Client: This site on a DUF3052 family protein sets acidic side chains beside a hydrophobic helical patch and a polar loop. How can one nanobody satisfy all three?

The target is: MVKDAVEGTWVNRVGFTQGQVVLEIGWDEDVDDALRENVETVVGSPLEEDQFDGVVDAVLLWWRDGDGDLIDDCVDALTTLADKGFLVVMVPQAGHPDHVEAAEIEEAAQTVGLKASSTAKAGAWIATKLVQGGTQKQR

The starting nanobody is: EVQLVESGGGVVQPGGSLRLSCVASRIDVSLNMMAWYRQTPGNQRDWLATILQSGETNYADSVKGRFTVSRDNAKNTVYLQMNSLRPEDTALYYCRDLLTKYWGQGTLVTVSS

This is the structural model for those sequences.
């Protein structure tokens, strides 16, 4: 079931559209399944799982303070993304013990040649769209 | 396995220049994202600069305009040219291949009178 209009509008703000193939990374029990279902409804297919070995249009990454090095996850996303594909990083909202500051996301992006292009509130999460700096050879 | 060997560190006066080298083995630097970091005691490693597969370069604000990353594909080597050095640039400098996530061993730069 799709969530109400407030929770659903974030999906378009961070660039999900009909027909995209989306890889989900970092799912765990803290994820609000309605948010992931919002993405599936908009793109029109189930999210791909961690072991998917194809090229994707976008990566949906659930990430928390303590999950390791965000730079590493950004690099891993880049290896699976199509040339114009994008990464959406989902972090818990401010006030959560696992919250991650926007500056940390921006530095990780800059390190690997990604740029933050939009942000949106998604329930108890903050979504940040990271775009590639144009057509690049990844690898 | 991947090996990254930094060199070129040393002692230099404020305002001076130094060029660091990172020689890579078992990877092709032109097909990887190569980065320089530095670390002061008790702190995390700070990112400084990246050279992407395309040759595009990105810099941390603290070094932009003073440091230049480049590479020589024939020598499989990445360089960090450091100009207008300041005492706060004193650190252990690391080369990293972001794709394989390997680190070099580091080379020490000391900026002092």

Consultant: The structures and binding outcomes here all come from computation, not measurement. Numbering runs sequentially along each chain, without an antibody scheme. Mutations are always in the binder, and each design is built on and compared with the working design, the best so far.

Client: What about D28I/E56S? D28 in CDR1 has no stable contact, while E56 in CDR2 hydrogen-bonds to target Q136.

Consultant: The pair is predicted to diminish binding. I28 stays unengaged, and S56 rests against target T135. Losing the hydrogen bond may matter, but neither mutation is isolated.

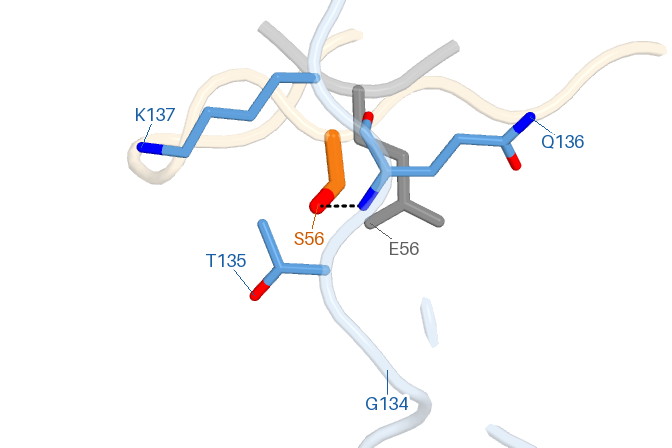
E56S near target G134 to K137, with the old side chain gray, the new one orange and target residues blue. In every panel, a dashed line is a polar contact in that particular model; the text goes by what most predictions agree on, which may be fewer bonds.

Client: And L31I/L99V? L31 in CDR1 makes no lasting contact, and L99 in CDR3 grazes target V75 and T79.

Consultant: Predicted binding diminishes. The replacements behave much like the originals, though binder L98 loosens from target T111. These contacts offer no clear explanation.

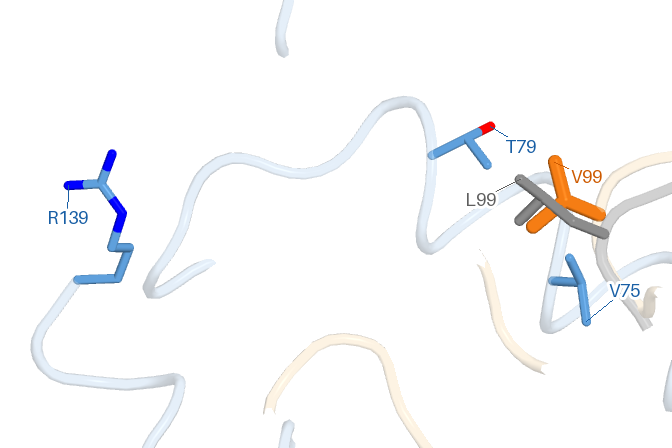
L99V beside target V75, T79 and R139.

Client: K101 in CDR3 lies against target D72 and forms a salt bridge with D76. What does K101N do?

Consultant: It is predicted to diminish binding sharply. N101 only brushes D72, and a short, neutral amide is probably a poor partner for these carboxylates.

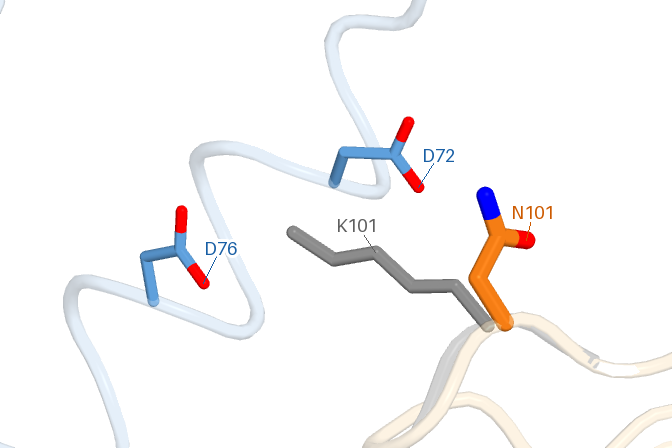
K101N beside target D72 and D76.

Client: What about K101R, replacing that same lysine at target D72 and D76?

Consultant: This is predicted to boost binding, and it becomes the working design. R101 still lies against D72, hydrogen-bonds to its backbone, and forms salt bridges with both aspartates. Its broad guanidinium group likely spans them better than lysine's amine. Binder L98 loosens from target T111 here too, so that loss need not be decisive.

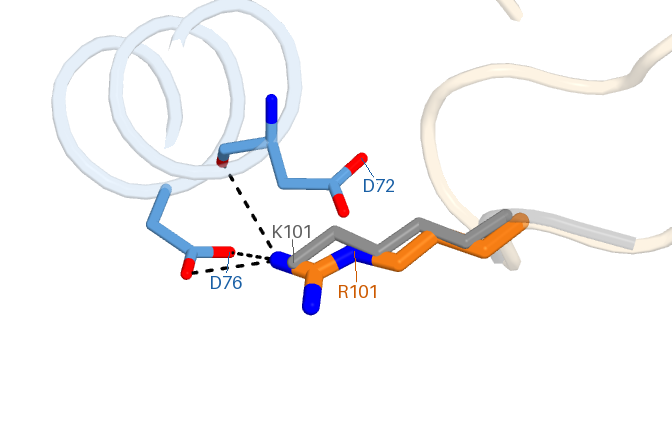
K101R beside target D72 and D76.

Client: L52 in CDR2 sits against target V112 and G113. How does L52A fare?

Consultant: Modelled binding diminishes greatly. A52 holds no contact, the nanobody shifts, and its R96 loses a salt bridge to target D69. Bulk here seems to help seat the whole interface.

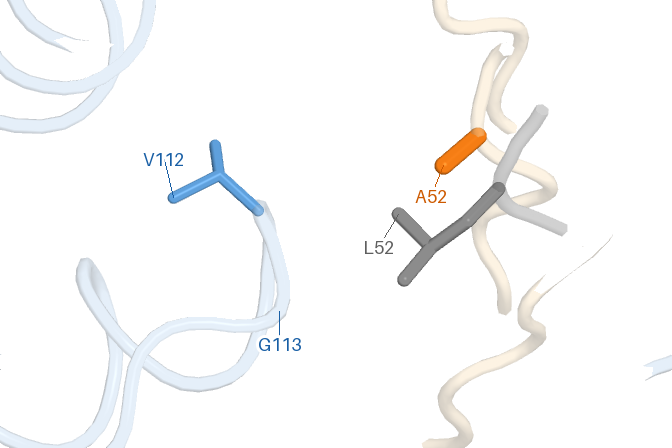
L52A near target V112 and G113.

Client: And N58H/R101Q? N58 in CDR2 skims target Q110 and G113, while R101 bridges D72 and D76.

Consultant: Together they are predicted to diminish binding severely. No reliable bound arrangement emerges, so new contacts are unknown. Removing the positive charge is a plausible cause, though H58 may contribute.

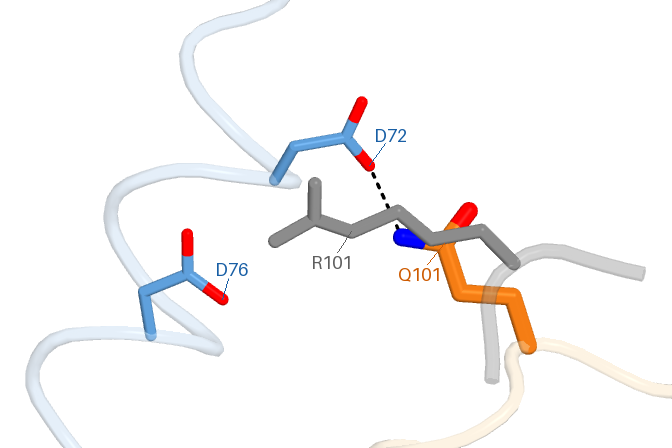
R101Q with target D72 and D76.

Client: Y59 in CDR2 hydrogen-bonds through its backbone to target Q110. What happens with Y59N?

Consultant: Predicted binding is essentially unchanged, so the working design keeps tyrosine. N59 makes the same bond, which presumably depends little on the side chain.

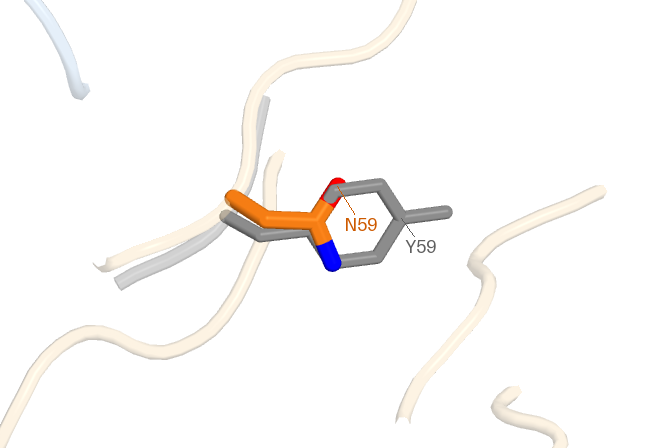
Y59N, with no target residue near enough to draw.

Client: What of L99G, where leucine lightly touches target V75 and T79?

Consultant: It is predicted to diminish binding steeply. G99 merely grazes V75. So small a contact change hardly explains the result; glycine may make CDR3 too flexible.

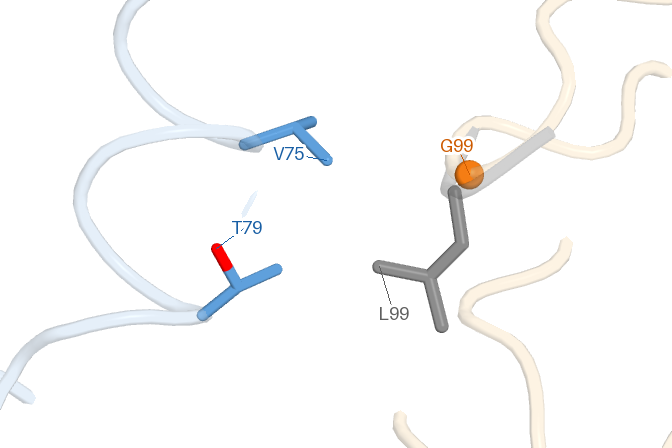
L99G near target V75 and T79.

Client: L98 in CDR3 brushes target I71, V75, T111 and V112. How about L98I?

Consultant: Expected binding diminishes greatly. I98 retains those light contacts except I71. Binder N58 gains a hydrogen bond to the target's Q110 backbone, but binder M33 loosens from V75 and R96 loses D69. Branching nearer the backbone may disturb the surrounding fit.

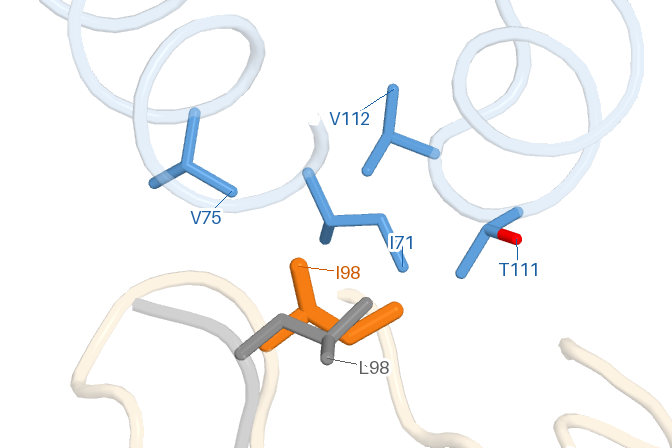
L98I among target I71, V75, T111 and V112.

Client: And L52F/L98F? L52 meets target V112 and G113, and L98 has those same faint helical contacts.

Consultant: This design is predicted to diminish binding heavily, and it yields no trustworthy placement. One ring or both might crowd the interface, but the pair cannot tell us which.

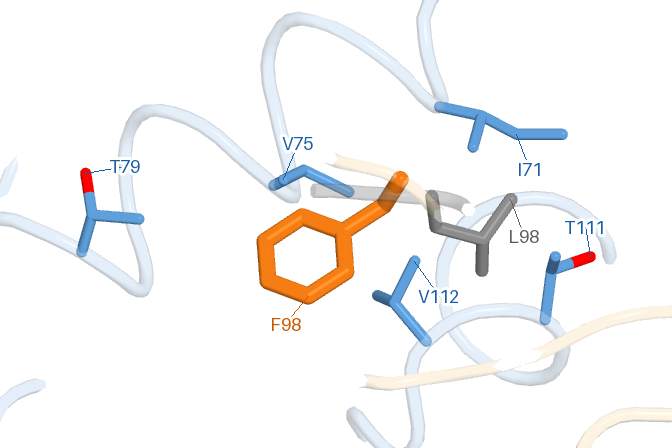
L98F overlaid on the earlier design's pose, with target I71, V75, T79, T111 and V112.

Client: What about E56D/R101K? E56 currently has no stable contact, and R101 pairs with target D72 and D76.

Consultant: Binding is predicted to diminish. D56 is unengaged, while K101 touches D72 but keeps a salt bridge only with D76. Giving up arginine's extra bonding probably accounts for it.

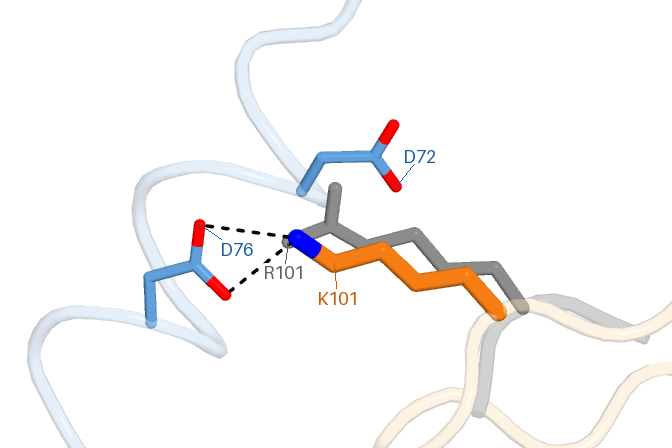
R101K beside target D72 and D76.

Client: How does S54N/R101G compare? S54 in CDR2 has no regular partner, and R101 holds the target's aspartate pair.

Consultant: It is predicted to diminish binding sharply. N54 nestles against target T135 and hydrogen-bonds to it, while G101 loses contact. The new bond apparently cannot repay the missing salt bridges.

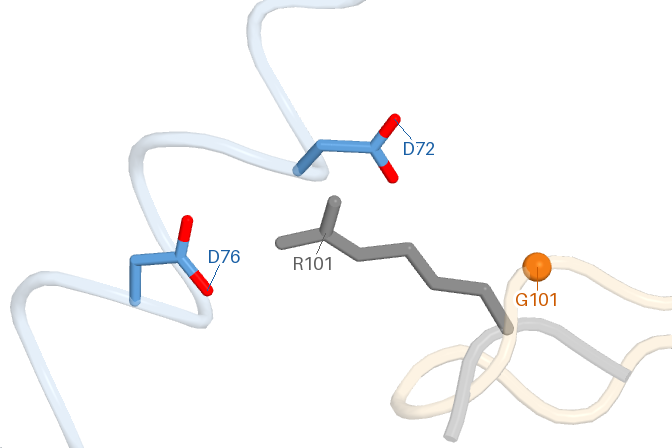
R101G near target D72 and D76.

Client: And L52F/S54T? L52 rests on target V112 and G113, while S54 is unengaged.

Consultant: The pair is predicted to boost binding, and both join K101R in the working design. F52 covers target T111, V112, G113 and T135, whereas T54 makes no lasting contact. Binder E56 now hydrogen-bonds to T135 and lies against it and K137, although binder M33 leaves target L78. The flat ring plausibly fills the space between helix and loop. That also casts suspicion on L98F in the earlier double phenylalanine design.

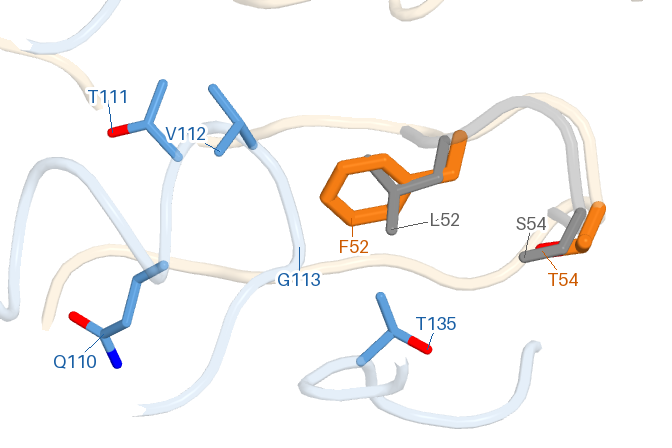
L52F/S54T with target Q110 to G113 and T135.

Client: What does M33I/F52L do? M33 in CDR1 presses on target V75 and V112, and F52 spans T111 to G113 and T135.

Consultant: Modelled binding diminishes greatly. I33 just grazes V75, and L52 just grazes V112. Binder E56, T57 and N58 lose hydrogen bonds to target T135, Q136 and G134, respectively. Poorer packing may release that loop, though each mutation's share is unclear.

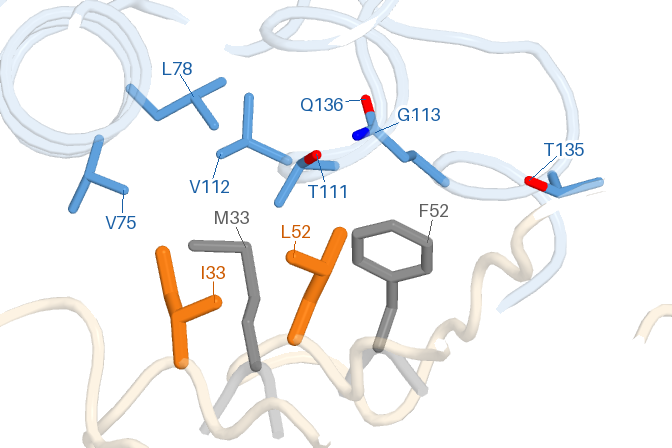
M33I/F52L with target V75, L78, T111 to G113, T135 and Q136.

Client: And F52L/E56S? F52 has those same contacts, while E56 lies along target T135 to K137 and hydrogen-bonds to T135.

Consultant: These are predicted to diminish binding severely. L52 only skims V112 and G113, and S56 disengages. Binder M33 loosens from target V112, and binder T57 and N58 lose bonds to Q136 and Q110. The CDR2 contacts appear to depend on one another.

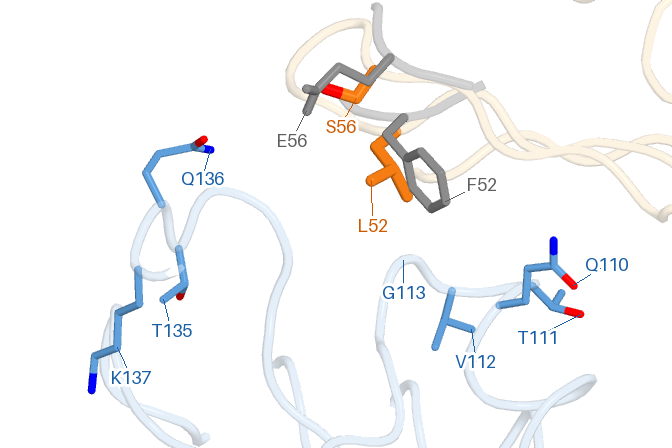
F52L/E56S with target Q110 to G113 and T135 to K137.

Client: What about M33I/E56S, changing the methionine on target V75 and V112 and the glutamate along T135 to K137?

Consultant: Predicted binding diminishes steeply, with no dependable complex to inspect. F52 alone seems unable to hold this region together, but either mutation could be responsible.

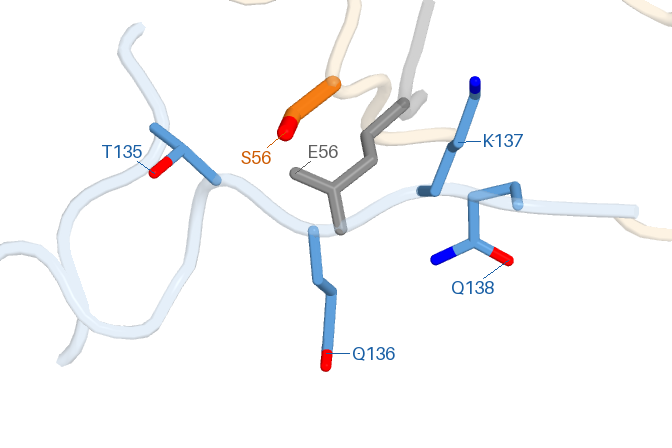
E56S with target T135 to Q138.

Client: How does R101G fare alone, given arginine's bonds to target D72 and D76?

Consultant: It is predicted to diminish binding greatly. G101 makes no stable contact. This fits the other substitutions here: the acidic patch appears to need a long, positively charged partner.

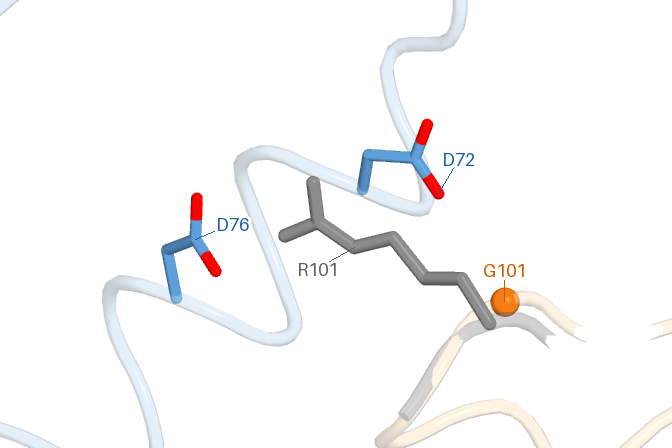
R101G beside target D72 and D76.

Client: And F52L alone, replacing the ring against target T111 to G113 and T135?

Consultant: Binding is predicted to diminish sharply. L52 touches V112, G113 and T135 only faintly, and binder T57 and N58 lose hydrogen bonds to the target backbone at Q136, Q110 and G134. Since T54 remains, this isolates the phenylalanine's importance, probably in positioning CDR2.

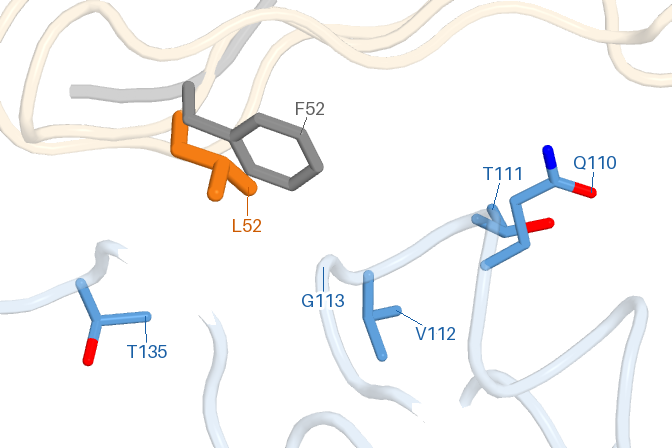
F52L with target Q110 to G113 and T135.

Client: Which design comes out best overall?

Consultant: L52F/S54T/K101R, which is predicted to boost binding greatly over the start and has a confidently modelled interface.

Its sequence is: EVQLVESGGGVVQPGGSLRLSCVASRIDVSLNMMAWYRQTPGNQRDWLATIFQTGETNYADSVKGRFTVSRDNAKNTVYLQMNSLRPEDTALYYCRDLLTRYWGQGTLVTVSS

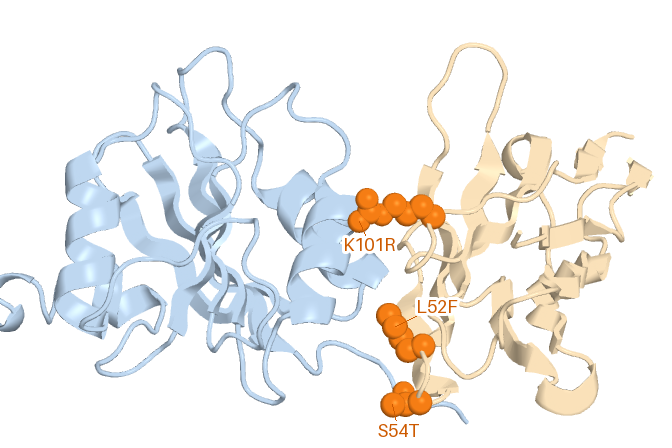
The whole final complex, with the target pale blue, the binder pale orange and side chains that differ from the start as orange spheres.

Client: So what does this target want from a binder?

Consultant: The predictions favor positive charge at the acidic patch, with binder R96 facing target D69 and D72, and R101 facing D72 and D76. At 101, arginine outperforms lysine, and neutral replacements fare far worse.

They also favor phenylalanine at binder position 52, between the target's helix and loop, with binder E56, T57 and N58 hydrogen-bonding along target G134 to Q136. Binder M33 covers target V75 and V112, and binder L98 meets T111. Binder W47 lies against target E107, Q110 and T111, and binder T50 bonds to the T111 backbone, though neither is varied. Binder position 59 tolerates asparagine, and T54 has no demonstrated benefit of its own.

In the binder, the predictions argue against shrinking 52, neutralizing 101, or replacing the leucines at 98 and 99, however light their contacts look. They also favor keeping M33 and E56, although that evidence comes only from paired mutations.